A surface of mostly small or aliphatic side chains, bordered by lysines and glutamates, poses a problem of fit: a binder must cover the nonpolar patch without crowding it or stranding a charge away from water. The target here, a DUF2922 domain-containing protein from Dialister, presents such a surface to a nanobody. Nothing was measured, and all structures and outcomes are computed predictions.

Target sequence: MAKKLQLVFKTAANTTSTVSIENAKEDLTLDEAKTAAAKILPVLTTKSGVEVISFEKAVLTTTTQEVLE

Starting nanobody: QVQLVESGGGLVQAGGSLRLACIASGRTIKNDFVAWFRQAPGKEREFVAAILVIVGLTYYGESVKGRFTISRDNAKNTVYLQMNRLKPEDTAVYFCAATETVYRLYYKAERWSFWGQGTQVTVSS

The two are predicted to dock like this:
């Protein structure tokens, strides 16, 4: 099934900044998501130039479809 | 202490495809950013693409976006660059690079810690 990973960060302006990864692997763990977030935080930019200050959460969305017969 | 070996380069006609591999040894690259850079004669190394291996987050240079795809195979400790719709302007030596920490200016070659020897890609008309 298709999985989408969203890494949600908080900015210095009390807004959120989200990094989206399509086609996340099936066995993705929270520890892997946290490791990725820590590595991404130092290079993350916003369009307005507001500083990204912390990782808030990881959201994994799984989409499934079933053909009814 | 990671060693990187590139393979898959060669001669291809414009419009063709090639797949490069960056095979890592010495340690796992699962916690690394891995990138491809390229260098045409008389030019500086140019950023092509990068991947944060652990989650598969990708970055692309504008000149290759939509034509090149970076991917990984963690079981083989390997990163790939699929190059489609190749143009003569893509002719260069392609280098694989790795680092555990990347800085804001990741597209600059000096931000990368470990390098392979390079593989030649030649695109003819």

Numbering is sequential along each chain rather than by antibody convention. Substitutions are always in the binder, and each variant is built on and compared with the reference, the best design so far. Initially, binder L52, I54, V55 and L57 in CDR2 cover target L5, V19, I21 and the helical stretch from E32 to I40. The binder's backbone at N31 (CDR1) and E100 (CDR3) hydrogen-bonds to target K39.

Put simply, F33Y/I54W is predicted to make this binder stick far less tightly. In the reference, F33 of CDR1 rests against target K39, and I54 against target E32, T35 and A36. The variant cannot be placed reliably, so its contacts are unknown, but an indole may be too bulky so close to a helix.

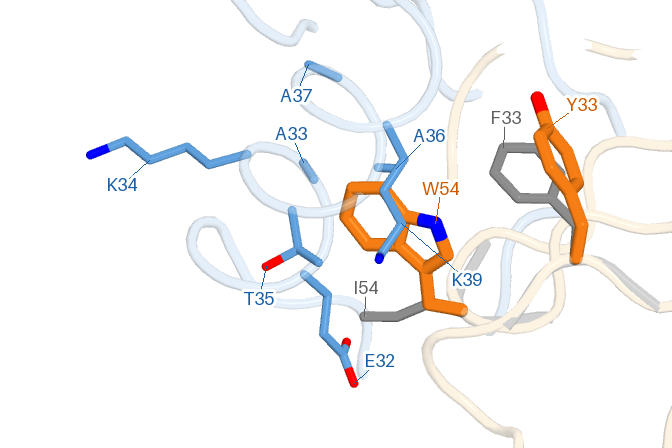
I54W and F33Y laid onto the reference pose near target E32, T35, A36 and K39, with old side chains gray, new ones orange and target residues blue. Only one of the repeated predictions is pictured each time, with dashes for its possible hydrogen bonds; the text follows the consensus of the predictions, so the two can differ.

Scoring I54Y/Y59F suggests much poorer binding, again without a dependable binding mode. Binder Y59 only grazes target V43 and loses just a hydroxyl, so the ring introduced at 54 is the likelier cause.

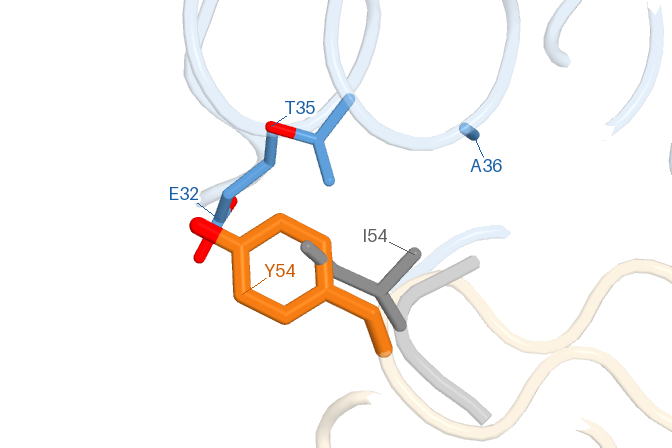
I54Y beside target E32, T35 and A36.

Against the target, the L57R/R104K variant is predicted to perform far worse than the reference, and its position is unresolved. Binder L57 had covered target V19, I21 and I40, while R104 of CDR3 touched target T45. Lysine preserves the charge at 104, whereas arginine at 57 brings a charge to a nonpolar patch, plausibly the greater cost.

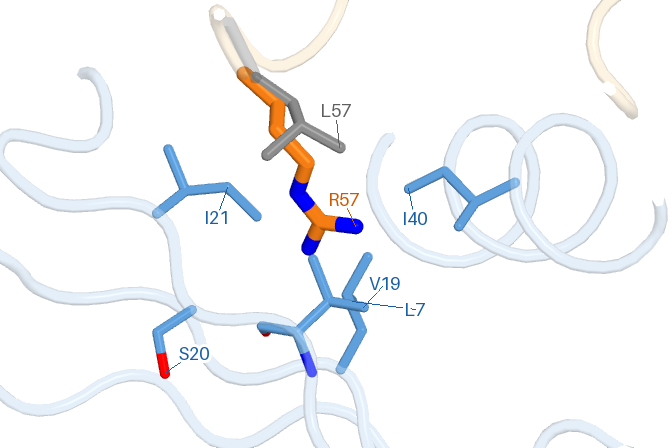
L57R superimposed on the reference pose near target V19, I21 and I40.

All told, the F33L/I54F/G56A variant is expected to bind much more weakly. It removes the ring beside target K39, puts a ring at 54 again, and adds a methyl where binder G56 brushes target I21. No trustworthy complex emerges to separate these effects.

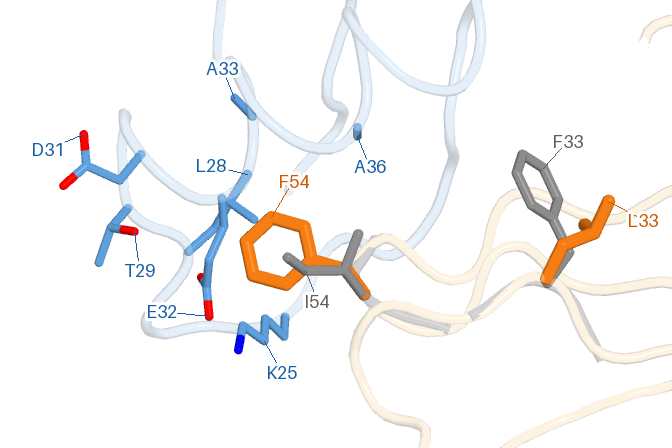
I54F and F33L laid onto the reference pose near target L28, E32 and A36.

L52V/I54L/L57N is predicted to loosen the binder's hold greatly, leaving its placement uncertain. Valine shortens the side chain that lay across target A36, K39 and I40, leucine moves the branch point at 54, and asparagine offers an amide to target V19, I21 and I40. A loss of nonpolar coverage is a reasonable inference.

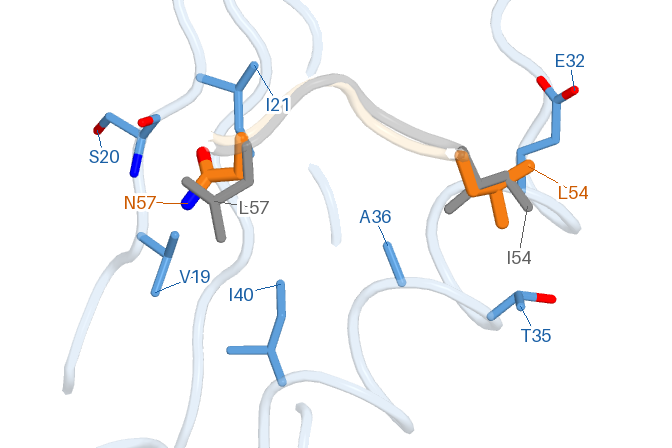
L57N and I54L superimposed on the reference pose near target V19, I21, E32, A36 and I40.

For F33S/Y103F, the calculation suggests far poorer binding and settles on no clear arrangement. Binder Y103 makes only glancing contact with target V43 and keeps its ring. Serine at 33 gives up the aromatic surface beside target K39, which seems the more consequential change.

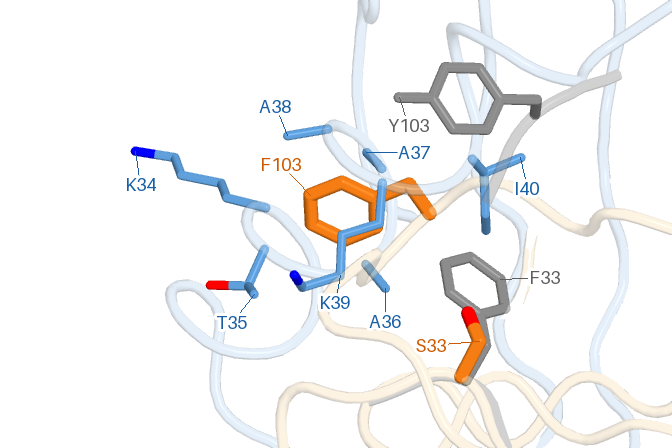
Y103F and F33S laid onto the reference pose near target A36, K39 and I40.

The I54L/V102I variant is predicted to outperform the reference, and replaces it. Binder L54 meets target E32, T35 and A36 as isoleucine did, while the longer I102 in CDR3 turns a marginal contact with target V43 into a full one. Either could supply the gain, but leucine at 54 alone is unlikely to explain the earlier loss with L52V/I54L/L57N.

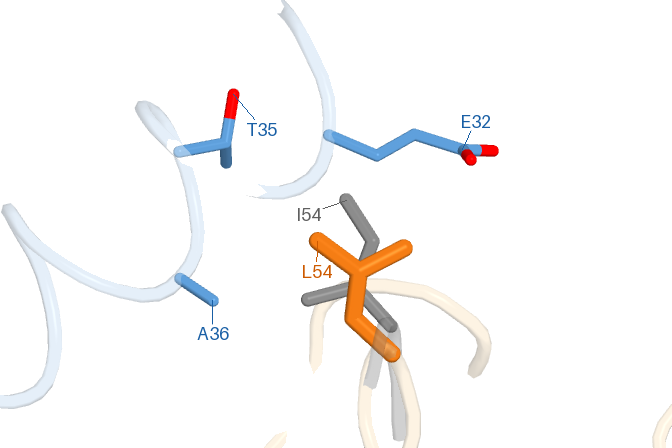
I54L beside target E32, T35 and A36.

Overall, the F33W/E100D variant is computed to bind more strongly, and both substitutions are carried forward. Where phenylalanine simply leaned on target K39, W33 hydrogen-bonds to that residue's backbone and lies against target I40, as suits a broad ring with an NH donor. Binder D100 keeps its main-chain hydrogen bond to K39. The new contacts point to tryptophan, though it is not tested alone.

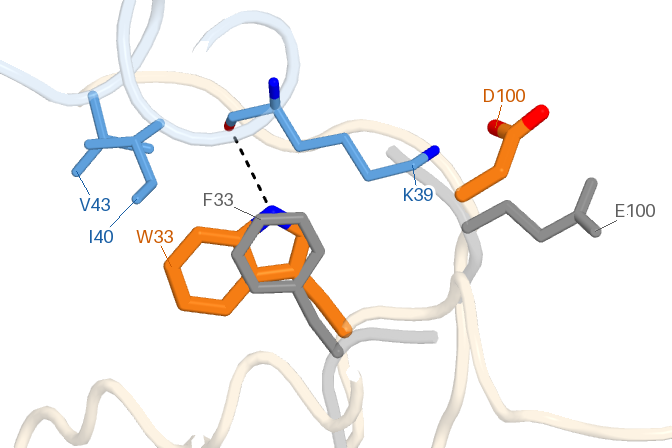
F33W and E100D with target K39, I40 and V43.

In the model, L52V/L54I makes the binder stick far less tightly, with no convincing placement. Isoleucine at 54 was accommodated in the starting design, so suspicion falls on valine at 52, which may be too short to cover target A36, K39 and I40.

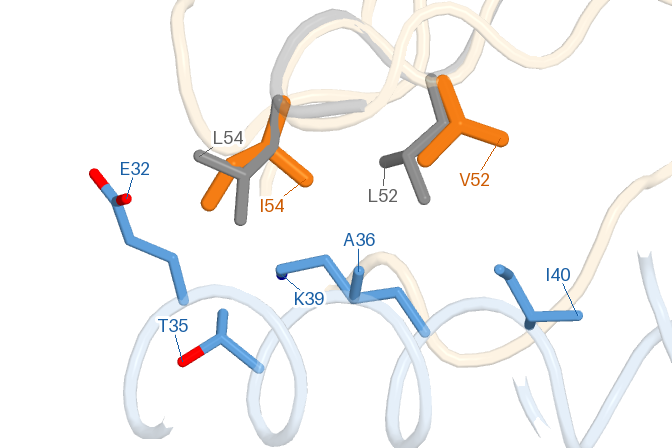
L54I and L52V laid onto the reference pose near target E32, T35, A36, K39 and I40.

Modelling L54M/Y59D/R104K suggests much poorer binding. M54 retains target E32 and T35 but loses A36, and D59 abandons the contact that tyrosine by now makes with target V43. Binder R104 had hydrogen-bonded to the backbone of target P42 and L44 and touched V43 and T45, whereas K104 keeps only T45. Binder Y103 also leaves target P42, so the losses are too widespread to assign to one substitution.

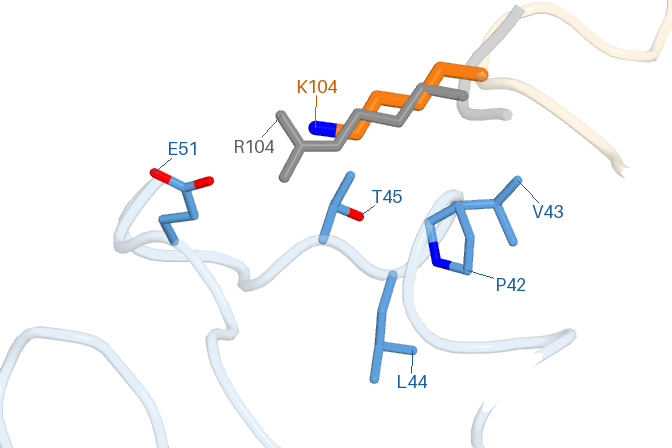
R104K with target P42, V43, L44, T45 and E51.

Against the target, the T101E/I102L variant is predicted to perform better, and it becomes the reference. Binder L102 sits on target V43 as isoleucine did, and neither residue at 101 engages the target consistently. The contacts do not explain the improvement.

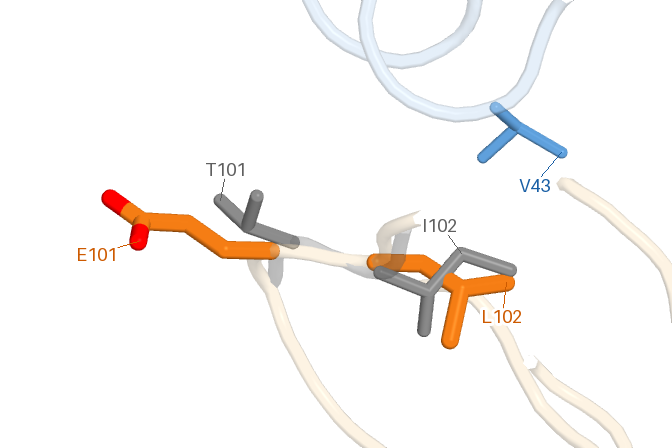
I102L and T101E near target V43.

On balance, the D100E/L105D/K108R variant is expected to bind more strongly, and all three substitutions are kept. The restored E100 makes the same main-chain hydrogen bond to target K39, and binder positions 105 and 108 have no lasting target contact before or after. W33 even loses its hydrogen bond to the K39 backbone, so the gain has no evident source at the interface.

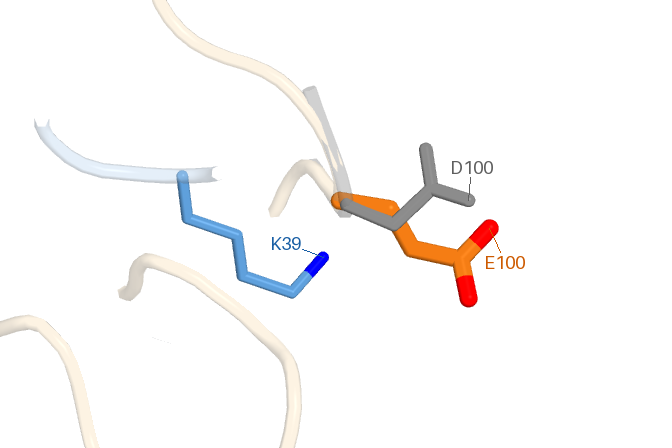
D100E beside target K39.

Put simply, V55I/R104K is predicted to leave the binder sticking about as before, so the reference stands. I55 covers target L5, I21 and A36 just as valine does. K104 keeps the main-chain bond to target P42 and the contacts with V43 and T45, but lacks arginine's hydrogen bond to the L44 backbone and its salt bridge with target E51. Unless I55 compensates, those interactions add little, and R104K probably did not drive the earlier large losses.

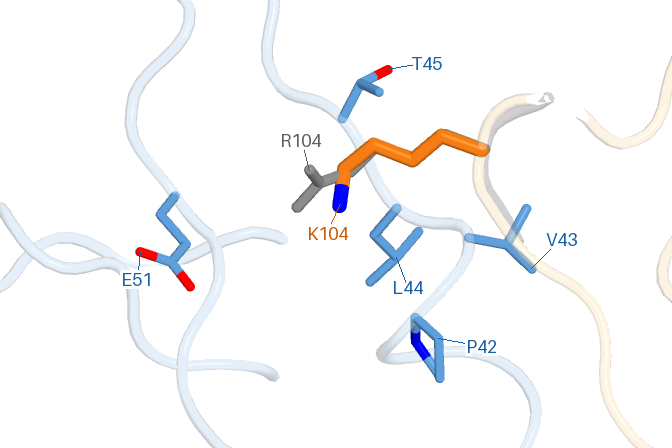
R104K alongside target P42, V43, L44, T45 and E51.

Scoring L54H/Y106W points to far poorer binding. H54 gains a hydrogen bond to target E32 but gives up T35 and A36, while W106 in CDR3 touches target V43 as tyrosine did. Binder V55 loses target L5, and binder K30 loses both its salt bridge with E32 and its proximity to the like-charged target K25. The new polar bond apparently cannot repay the disturbed packing.

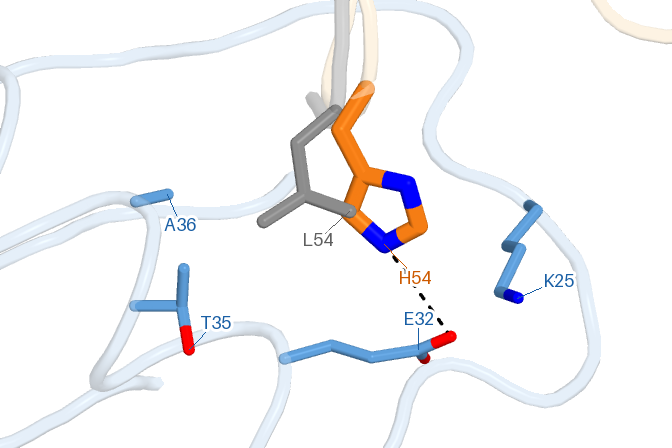
L54H with target K25, E32, T35 and A36.

The L54M/V55A variant is predicted to perform worse than the reference. This time M54 holds target E32, T35 and A36 and also reaches K39. A55, however, loses target L5 and only skims I21 and A36, suggesting that a methyl group is too small to fill this nonpolar spot.

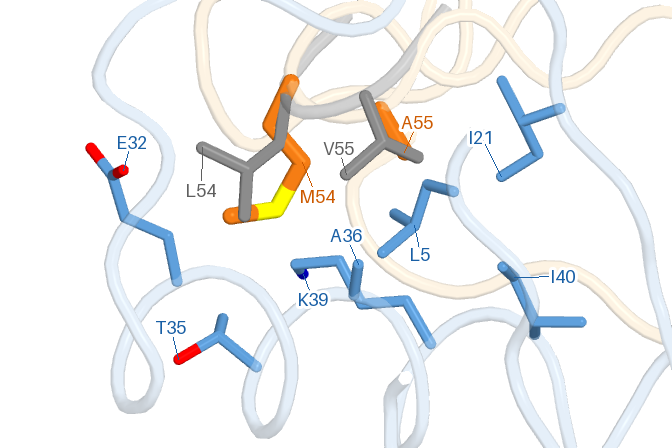
L54M and V55A with target L5, I21, E32, T35, A36 and K39.

All told, the Y103G/S113E variant is computed to bind about as well as the reference, and is not adopted. Glycine reduces the contact with target P42 to a light touch on P42 and V43, and binder R104 loses its main-chain bond to P42. Position 113 stays uninvolved with the target. The ring at 103 therefore appears dispensable.

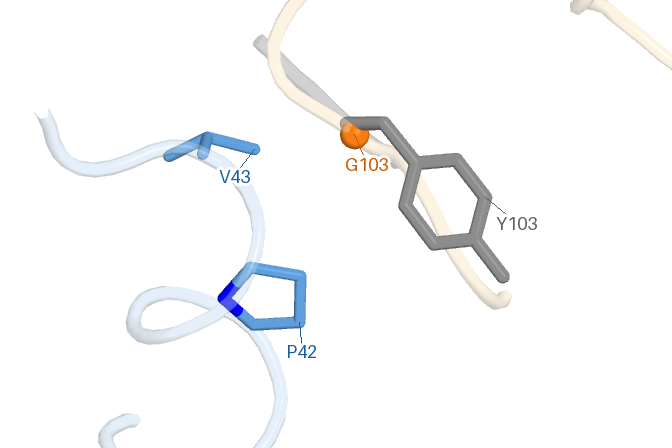
Y103G near target P42 and V43.

L54K/Y106I is predicted to make the binder stick far less tightly, and no reliable complex is obtained. Lysine might pair with target E32, but it would also bring a charge against T35 and A36, while isoleucine removes the ring that met target V43. Either could be responsible.

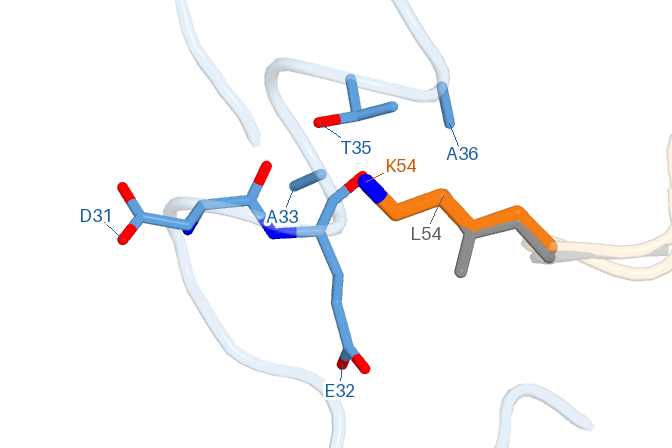
L54K laid onto the reference pose near target E32, T35 and A36.

The best design overall differs from the start by F33W/I54L/T101E/V102L/L105D/K108R. It is predicted to bind far better, with a confidently modelled interface.

Final nanobody: QVQLVESGGGLVQAGGSLRLACIASGRTIKNDWVAWFRQAPGKEREFVAAILVLVGLTYYGESVKGRFTISRDNAKNTVYLQMNRLKPEDTAVYFCAATEELYRDYYRAERWSFWGQGTQVTVSS

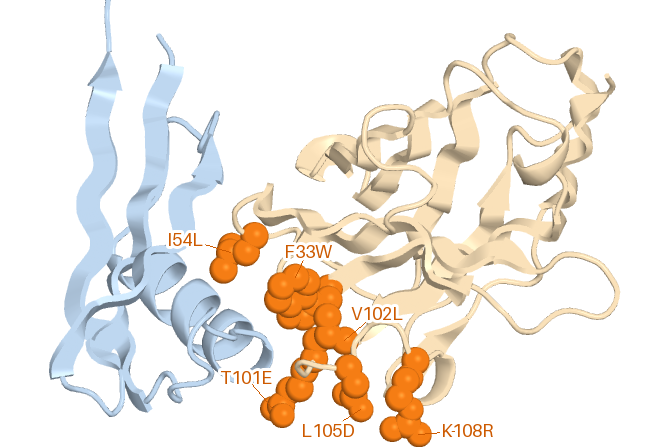
The final complex, with the target pale blue, the binder pale orange and side chains that differ from the start as orange spheres.

The predictions favor an aliphatic CDR2 over target L5, V19, I21, A36 and I40, with leucine at binder positions 52, 54 and 57 and valine or isoleucine at 55. They also favor tryptophan at 33 against target I40 and V43, and leucine at 102 with tyrosines at 59 and 106 around V43. At the margins, the binder's backbone at 31 and 100 bonds to target K39, and binder K30 pairs with target E32. Position 104 appears to accept arginine or lysine, and 103 needs no ring. Because substitutions always came in groups, these preferences are inferences. The predictions argue against rings or lysine at 54, smaller side chains at 33, 52 and 55, and polar or charged residues at 57 and 59.